The binder covered a patch on the target, a metal-binding protein, where the face of the N-terminal helix meets a loop and the start of the helix that follows it. The patch offered a few hydrophobic side chains, a histidine and charges of both signs. The binder was a 124-residue nanobody, and both chains are numbered sequentially here, without an antibody scheme. However plausible they look, the structures and binding effects were all computed, and none was measured.

Target sequence: MKKEELIHLHMLLAQLKRYCEENDLNCDFSKYNEMDISPFQVHRSKEDHKQAIFLLVAELSSLATK

Starting nanobody: QVQLVESGGGLVQPGGSLRLSCAASGFTFSDYIMNWVRQPPGKGLEWVSGILTGSGFQTYADSVEGRFTIIRDNDKKMVYLQMTSLKTEDTAVYYCAREADDDEPVIFPGVVVEGQGTQVTVSS

The predicted pose of the binder on its target:
């Protein structure tokens, strides 16, 4: 996946994180927050954006309960 | 082989405006995210702004958002930084930077800094 595509995916997941937080859906994004990364930091490495995506998906998927 | 040549710096008063230019060569310009980074006096490099390739989406550090605008011209292989409402804190050498390839050795994470930079001094 190209870095630009990862950045757009990261943006989408960050919007879902905001939705979860604004609606008090019992989310814990502490591991993601520890990276101190935003999708807008387009200079950050491809690997940093991949790790951020992984952490967001892990928390969001646990909320969805399958 | 990669060349990035910055220009347009100078001495301006607080509240002033300046437009920086970057001429790029030696790579397929339209394939790379382009960035501006800066080095304030006595400090390390810090990221200022980036612009994506396909979407042209512009991103900014919090400290410059609303005041700076990044622009790319793929036909001319140019990147610009339009700066307005300049503050003394904006004093730095400004560098144009290309997105690093995977595993490319870099001195600033994620980007290649190759040029000499252009000095911006904001002083009364």
């Amino acid at each position: 996946m190209k870095k630009e595509e990862l950045i757009h995916l990261h943006m989408l997941l960050a919007q879902l994180k905001r939705y979860c937080e604004e609606n008090d859906l019992n989310c814990d994004f502490s591991k993601y927050n520890e990276m101190d990364i935003s999708p807008f930091q387009v200079h950050r490495s491809k690997e940093d954006h991949k790790q951020a995506i992984f952490l967001l998906v892990a928390e969001l998927s646990s909320l969805a309960t399958k | 082989q990669v060349q990035l040549v910055e220009s347009g710096g100078g001495l301006v008063q607080p509240g002033g405006s300046l437009r920086l230019s970057c001429a790029a060569s030696g790579f397929t310009f339209s394939d790379y995210i382009m960035n501006w980074v800066r080095q304030p006096p006595g400090k390390g490099l810090e990221w200022v702004s980036g612009i994506l390739t396909g979407s042209g989406f512009q991103t900014y550090a919090d400290s410059v958002e609303g005041r700076f605008t990044i622009i790319r011209d793929n036909d001319k292989k140019m990147v610009y930084l339009q700066m307005t409402s300049l503050k003394t804190e904006d004093t730095a050498v400004y560098y144009c930077a290309r997105e690093a390839d995977d595993d490319e050795p870099v001195i600033f994470p994620g980007v290649v800094v190759e040029g000499q930079g252009t000095q911006v001094t904001v002083s009364s």

In the starting model, the nanobody's CDR2 gathered around target Glu4, while its Ile33, Leu52, Phe57 and Thr59 covered the hydrophobic area formed by target Met11, Phe40 and Val42. Binder Trp47, Phe108 and Val111 lay against target His43, and Asp102 in CDR3 formed a salt bridge with target Lys46.

Round 1 tried T59I, just past CDR2, where the threonine hydrogen-bonded to the backbone of target Phe40 and packed against Phe40 and Val42. The variant came out behind in the prediction, leaving the starting design as the incumbent. It could not be placed on the target with confidence. Isoleucine keeps the branched shape but lacks the hydroxyl, so the hydrogen bond probably mattered.

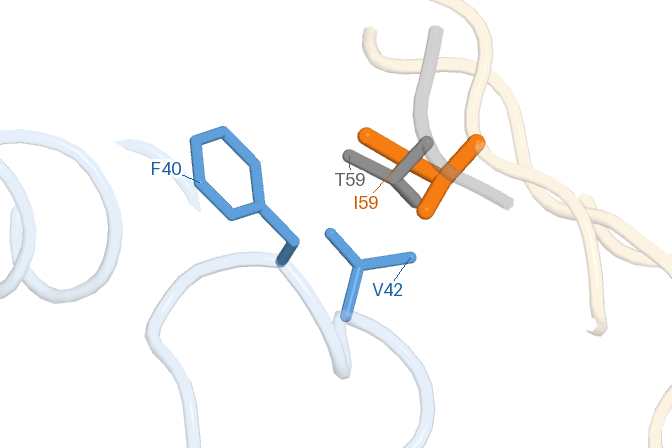
T59I beside target Phe40 and Val42, with the old side chain in gray, the new one in orange and target residues in blue. Throughout, dashed lines are the polar contacts of just the one model drawn; some don't hold up in repeat predictions, and the text doesn't count them.

Round 2 combined two loops in G54K/P109A. Gly54 in CDR2 made a backbone hydrogen bond to target Glu4, and Pro109 in CDR3 only grazed target His43. The pair came out ahead in the prediction and became the incumbent. Lys54 had no consistent partner in this model, but Ala109 settled against His43, and binder Gly110 gained a backbone-to-backbone hydrogen bond with that histidine. Removing proline may have freed the loop to make this bond, although neither mutation was tested alone.

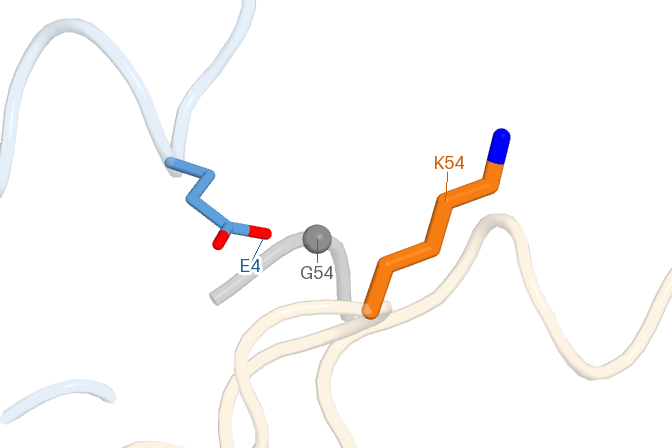
G54K, shown with target Glu4.

In round 3, T53S/A109E replaced a threonine that held target Glu4 through backbone and side-chain hydrogen bonds, and the alanine resting on target His43. The prediction put this design ahead, and both mutations were carried forward. Ser53 preserved both bonds. Glu109 stayed on His43 and added a salt bridge to target Arg44, despite sitting near the like charge of target Asp48, while binder Asn35 also came against His43. The salt bridge seemed the likeliest explanation, though the serine may have contributed.

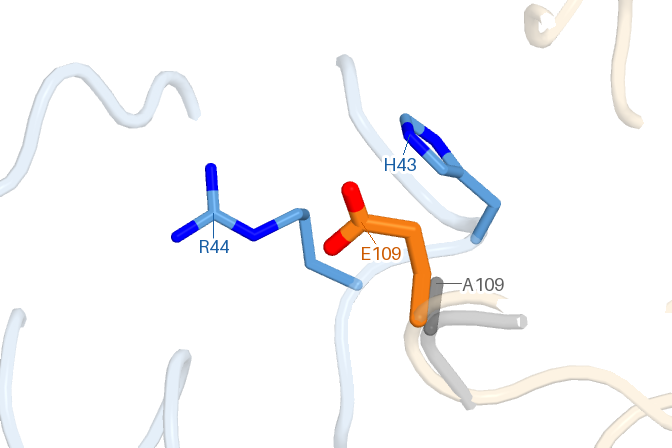
A109E with target His43 and Arg44.

Round 4 tested K54R/F57T, both in CDR2. In the incumbent, Lys54 now leaned on target Glu4 and bonded to it through the backbone, and Phe57 covered target Met11 and Phe40. The result was about level, so the incumbent stayed. Arg54 kept the lysine's contacts and reached target Glu5 for a salt bridge, whereas Thr57 merely brushed target His8 and Met11. An electrostatic gain may have offset the loss of aromatic packing.

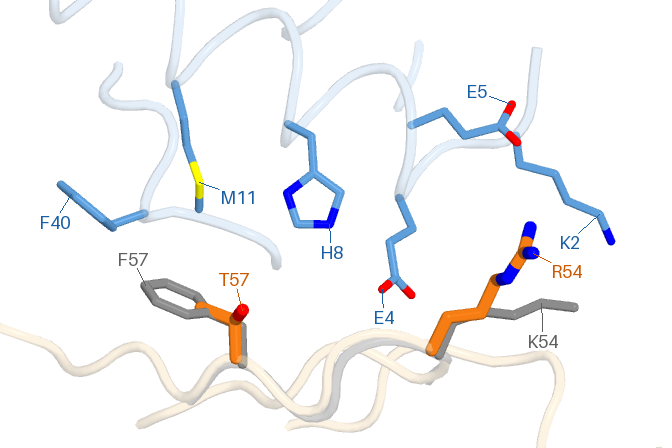
K54R/F57T among target Lys2, Glu4, Glu5, His8, Met11 and Phe40.

Round 5 removed two CDR3 charges with D101V/E109N. Asp101 had no lasting contact with the target, while Glu109 touched target His43 and paired with Arg44. This variant fell far behind in the prediction. Asn109 lay against both target residues but could not form the salt bridge. That suggested the charge was valuable, although valine at 101 could also have disturbed the loop.

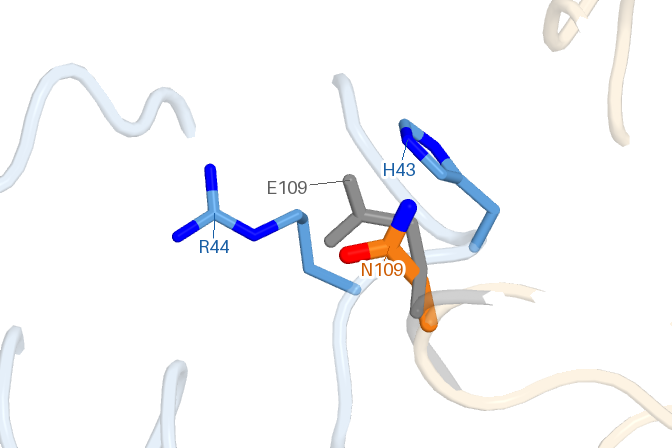
E109N next to target His43 and Arg44.

Round 6 made the single mutation V106T, at a CDR3 position with no steady hold on the target. It came out ahead in the prediction and joined the incumbent. Thr106 found no regular partner either, and binder Asn35 eased away from target His43, so the contacts did not explain the gain. A polar group of similar size may simply have suited the loop.

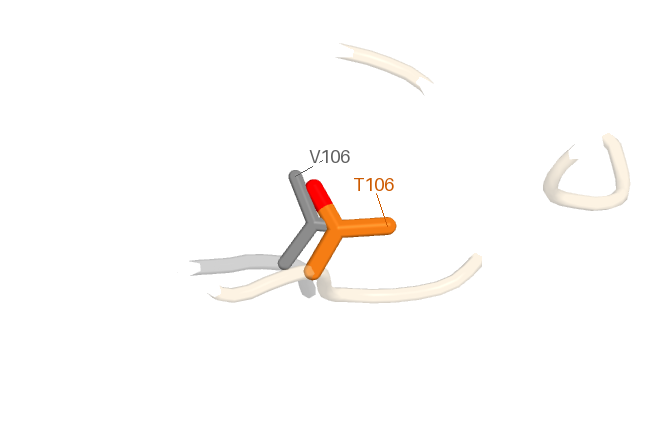
V106T, with no target residue near enough to be drawn.

K54T/F108Y followed in round 7, changing the lysine that rested on and bonded to target Glu4, and the phenylalanine against target His43. The prediction scarcely separated variant and incumbent, and neither mutation was kept. Thr54 gave up the packing but retained the backbone bond, and Tyr108 still lay on His43. Position 54 appeared tolerant, as one would expect of a contact made through the main chain, and either ring seemed to serve at 108.

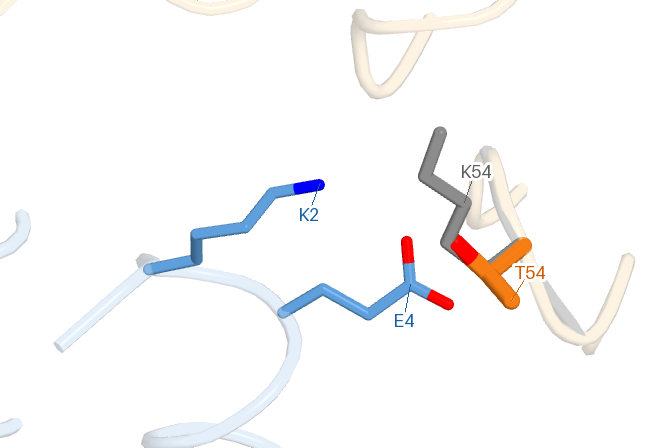
K54T with target Lys2 and Glu4.

Round 8 introduced G110Q at the glycine whose backbone bonded to that of target His43. The design came out far behind in the prediction. Gln110 made no stable contact, binder Glu109 lost its packing on target His43 and Arg44, and binder Ile33 lost touch with target Glu4. Binder Ile107 now met the histidine. The loop apparently needed glycine's small size or backbone freedom to lie correctly against the target.

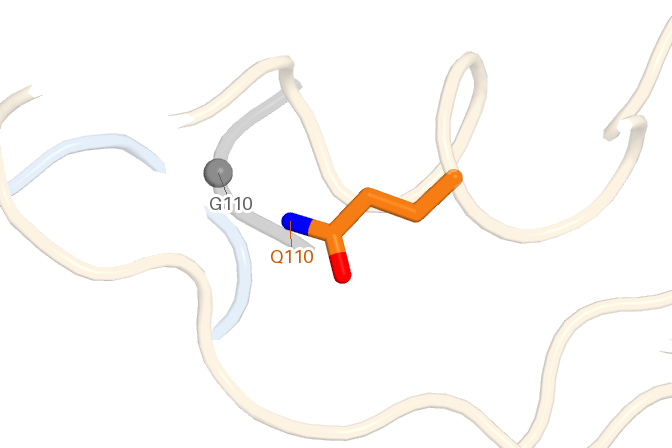
G110Q, with the old binder laid onto the new pose and no target residue close enough to show.

In round 9 the mutations were I33E/F57K. Ile33, at the end of CDR1, sat against target Lys3, Glu4 and Val42, and Phe57 against target Met11 and Phe40. The prediction left this pair far behind the incumbent, and no reliable pose emerged. Both mutations put charge where nonpolar side chains had packed, and Glu33 might also have repelled Glu4, but their effects could not be separated.

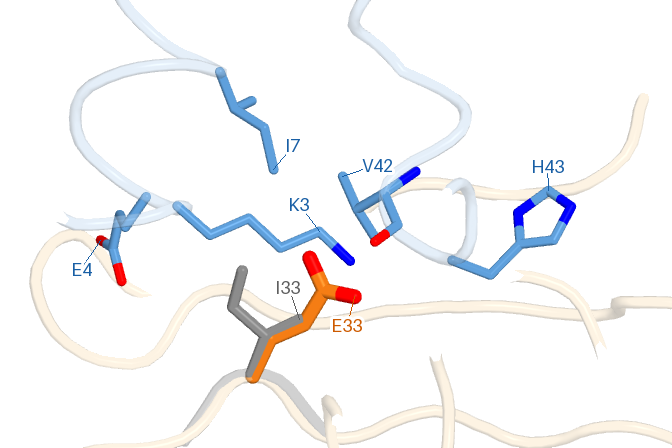
I33E, with the variant laid onto the earlier design's pose, beside target Lys3, Glu4, Ile7, Val42 and His43.

Round 10 tried S53V/E109D. The serine hydrogen-bonded to target Glu4 through both backbone and hydroxyl, and the glutamate lay along target His43 and Arg44, forming a salt bridge with the latter. The variant came out behind in the prediction. Val53 kept only the backbone bond. Asp109 still touched both residues and gained a hydrogen bond to His43, but the salt bridge was gone, presumably because the side chain was shorter. Either loss could have accounted for the result.

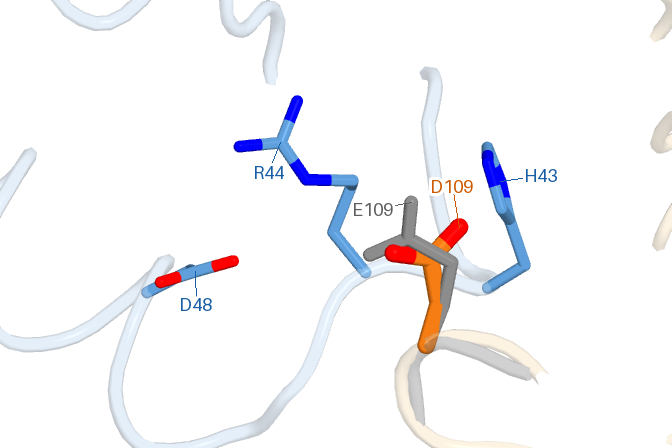
E109D with target His43, Arg44 and Asp48.

Round 11 used I33F alone, enlarging the side chain that met target Lys3, Glu4 and Val42. In the prediction it landed far behind. Phe33 kept those neighbors and added target Ile7, while binder Leu52 lost its own contact with Ile7. The ring may have crowded a site already well filled, so hydrophobicity alone did not seem sufficient there.

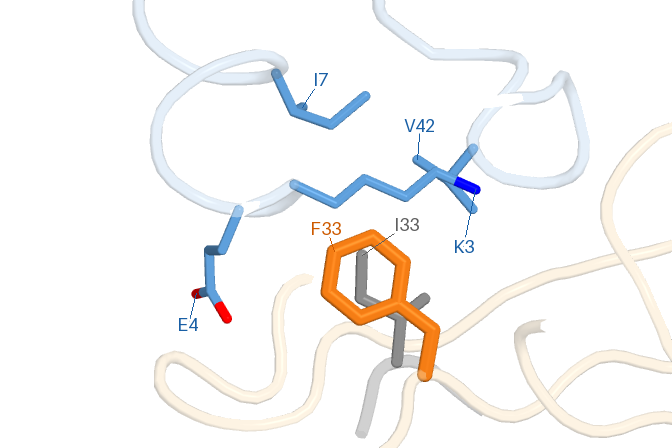
I33F among target Lys3, Glu4, Ile7 and Val42.

Round 12 turned to the nearby framework with N35D, where the asparagine only skimmed target Val42 and His43. The two designs came out roughly even, and the incumbent was retained. Asp35 packed against His43 and binder Leu52 reached target His8, while binder Glu109 lost its packing on target Arg44 but moved clear of Asp48. These small shifts may have cancelled out.

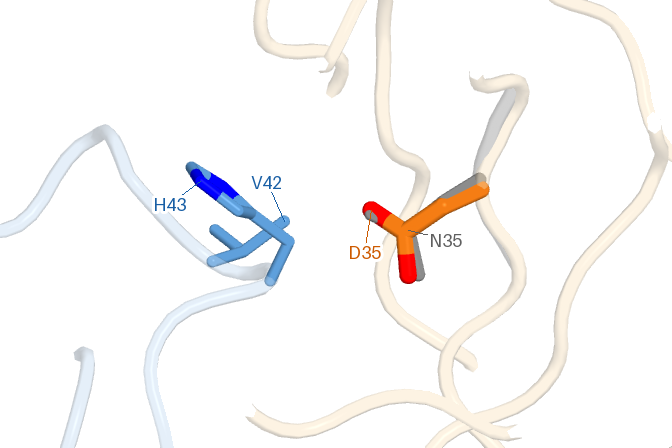
N35D near target Val42 and His43.

Round 13 brought I33K/T59W. Both original residues touched target Val42, with Ile33 also against target Lys3 and Glu4, and Thr59 packed on target Phe40 and bonded to its backbone. The combination came out far behind in the prediction. With no trustworthy pose, there were no new contacts to read. A charge at 33 and a bulky ring without the hydroxyl at 59 were both plausible causes, in keeping with the earlier substitutions at these positions.

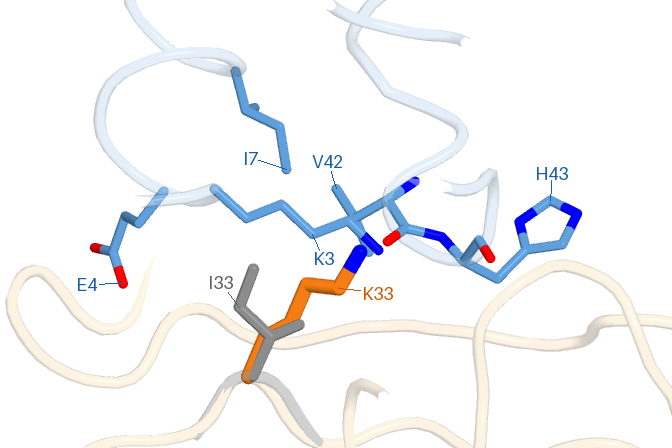
I33K, with the variant superimposed on the earlier design's pose, alongside target Lys3, Glu4, Ile7, Val42 and His43.

Round 14 placed two histidines in CDR2 with L52H/K54H. Leu52 nestled among target Glu4, Ile7 and Val42, and Lys54 had its packing and backbone bond with Glu4. The prediction placed the variant behind the incumbent. His54 reproduced the lysine's contacts, but His52 no longer touched Val42, and neither did binder Thr59. Given the apparent tolerance at 54, the more polar ring at 52 was the likelier cause.

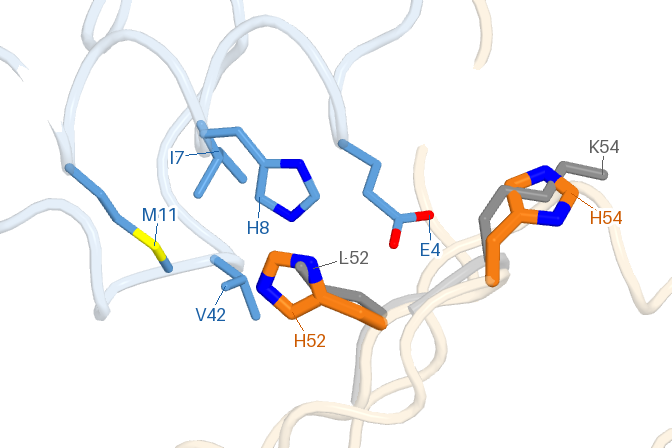
L52H/K54H with target Glu4, Ile7, His8, Met11 and Val42.

In round 15, T106E put a charge on the CDR3 position where threonine had no regular target partner. It came out behind in the prediction. Glu106 just brushed target Ser45, and binder Glu109 gained a hydrogen bond to target His43 while drawing away from Asp48. None of this looked harmful, so the contacts again left an outcome at 106 unexplained. Another negative charge may have been unwelcome in an already acidic loop.

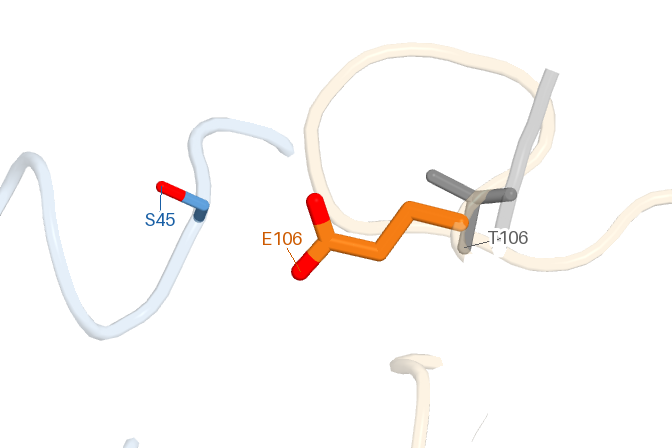
T106E beside target Ser45.

Round 16 tested E99Y at the base of CDR3, where the glutamate lay against target Lys3. The variant ended up far behind in the prediction. Tyr99 still touched Lys3, and binder Leu52 gained a contact with target His8, which hardly accounted for so large a drop. The acid may have complemented the nearby lysine even without a salt bridge, or the ring may have been too bulky.

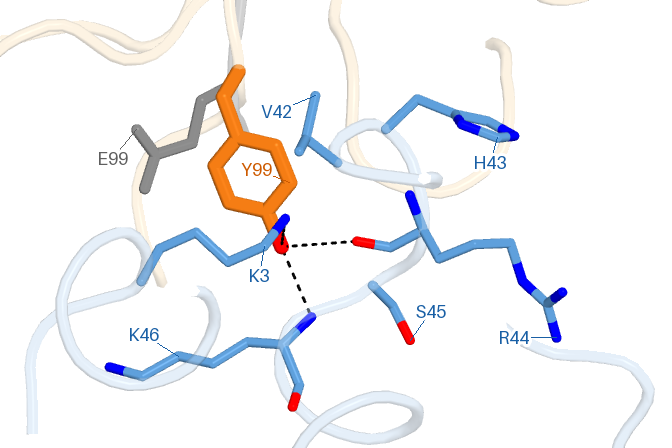
E99Y with target Lys3, Val42, His43, Arg44, Ser45 and Lys46.

The best design overall was the incumbent established in round 6, which differed from the start by T53S/G54K/V106T/P109E. It came out far ahead of the starting nanobody in the prediction, and its interface was modelled with moderate confidence.

Final nanobody: QVQLVESGGGLVQPGGSLRLSCAASGFTFSDYIMNWVRQPPGKGLEWVSGILSKSGFQTYADSVEGRFTIIRDNDKKMVYLQMTSLKTEDTAVYYCAREADDDEPTIFEGVVVEGQGTQVTVSS

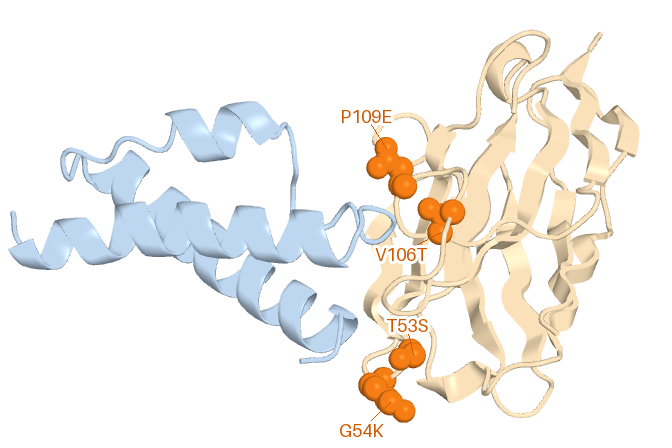
The whole final complex, with the target in pale blue, the binder in pale orange and the side chains that differ from the start as orange spheres.

Taken together, the predictions favored a binder that held both the target's first helix and its loop. Target Glu4 called for hydrogen bonds from binder positions 53 to 55, with small hydroxyl side chains at 53 and 55 and some freedom at 54. The hydrophobic area of target Ile7, Met11, Phe40 and Val42 was best served by binder Ile33 and Leu52, an aromatic ring at 57, and Thr59 with its bond to the target backbone. Around target His43, the favored arrangement used binder Trp47, an aromatic residue at 108, Val111, and glycine at 110 for the backbone pairing. Binder acids faced the target's basic residues: Glu99 by Lys3, Asp102 by Lys46 and a glutamate at 109 long enough to bridge to Arg44. Threonine was preferred at binder position 106, for reasons the contacts did not reveal. On the binder side, the predictions argued against charge or extra bulk at 33, loss of the hydroxyl at 59, tyrosine at 99, an acid at 106 and a large side chain at 110, and, from paired mutations only, against histidine at 52 or a shorter replacement for Glu109.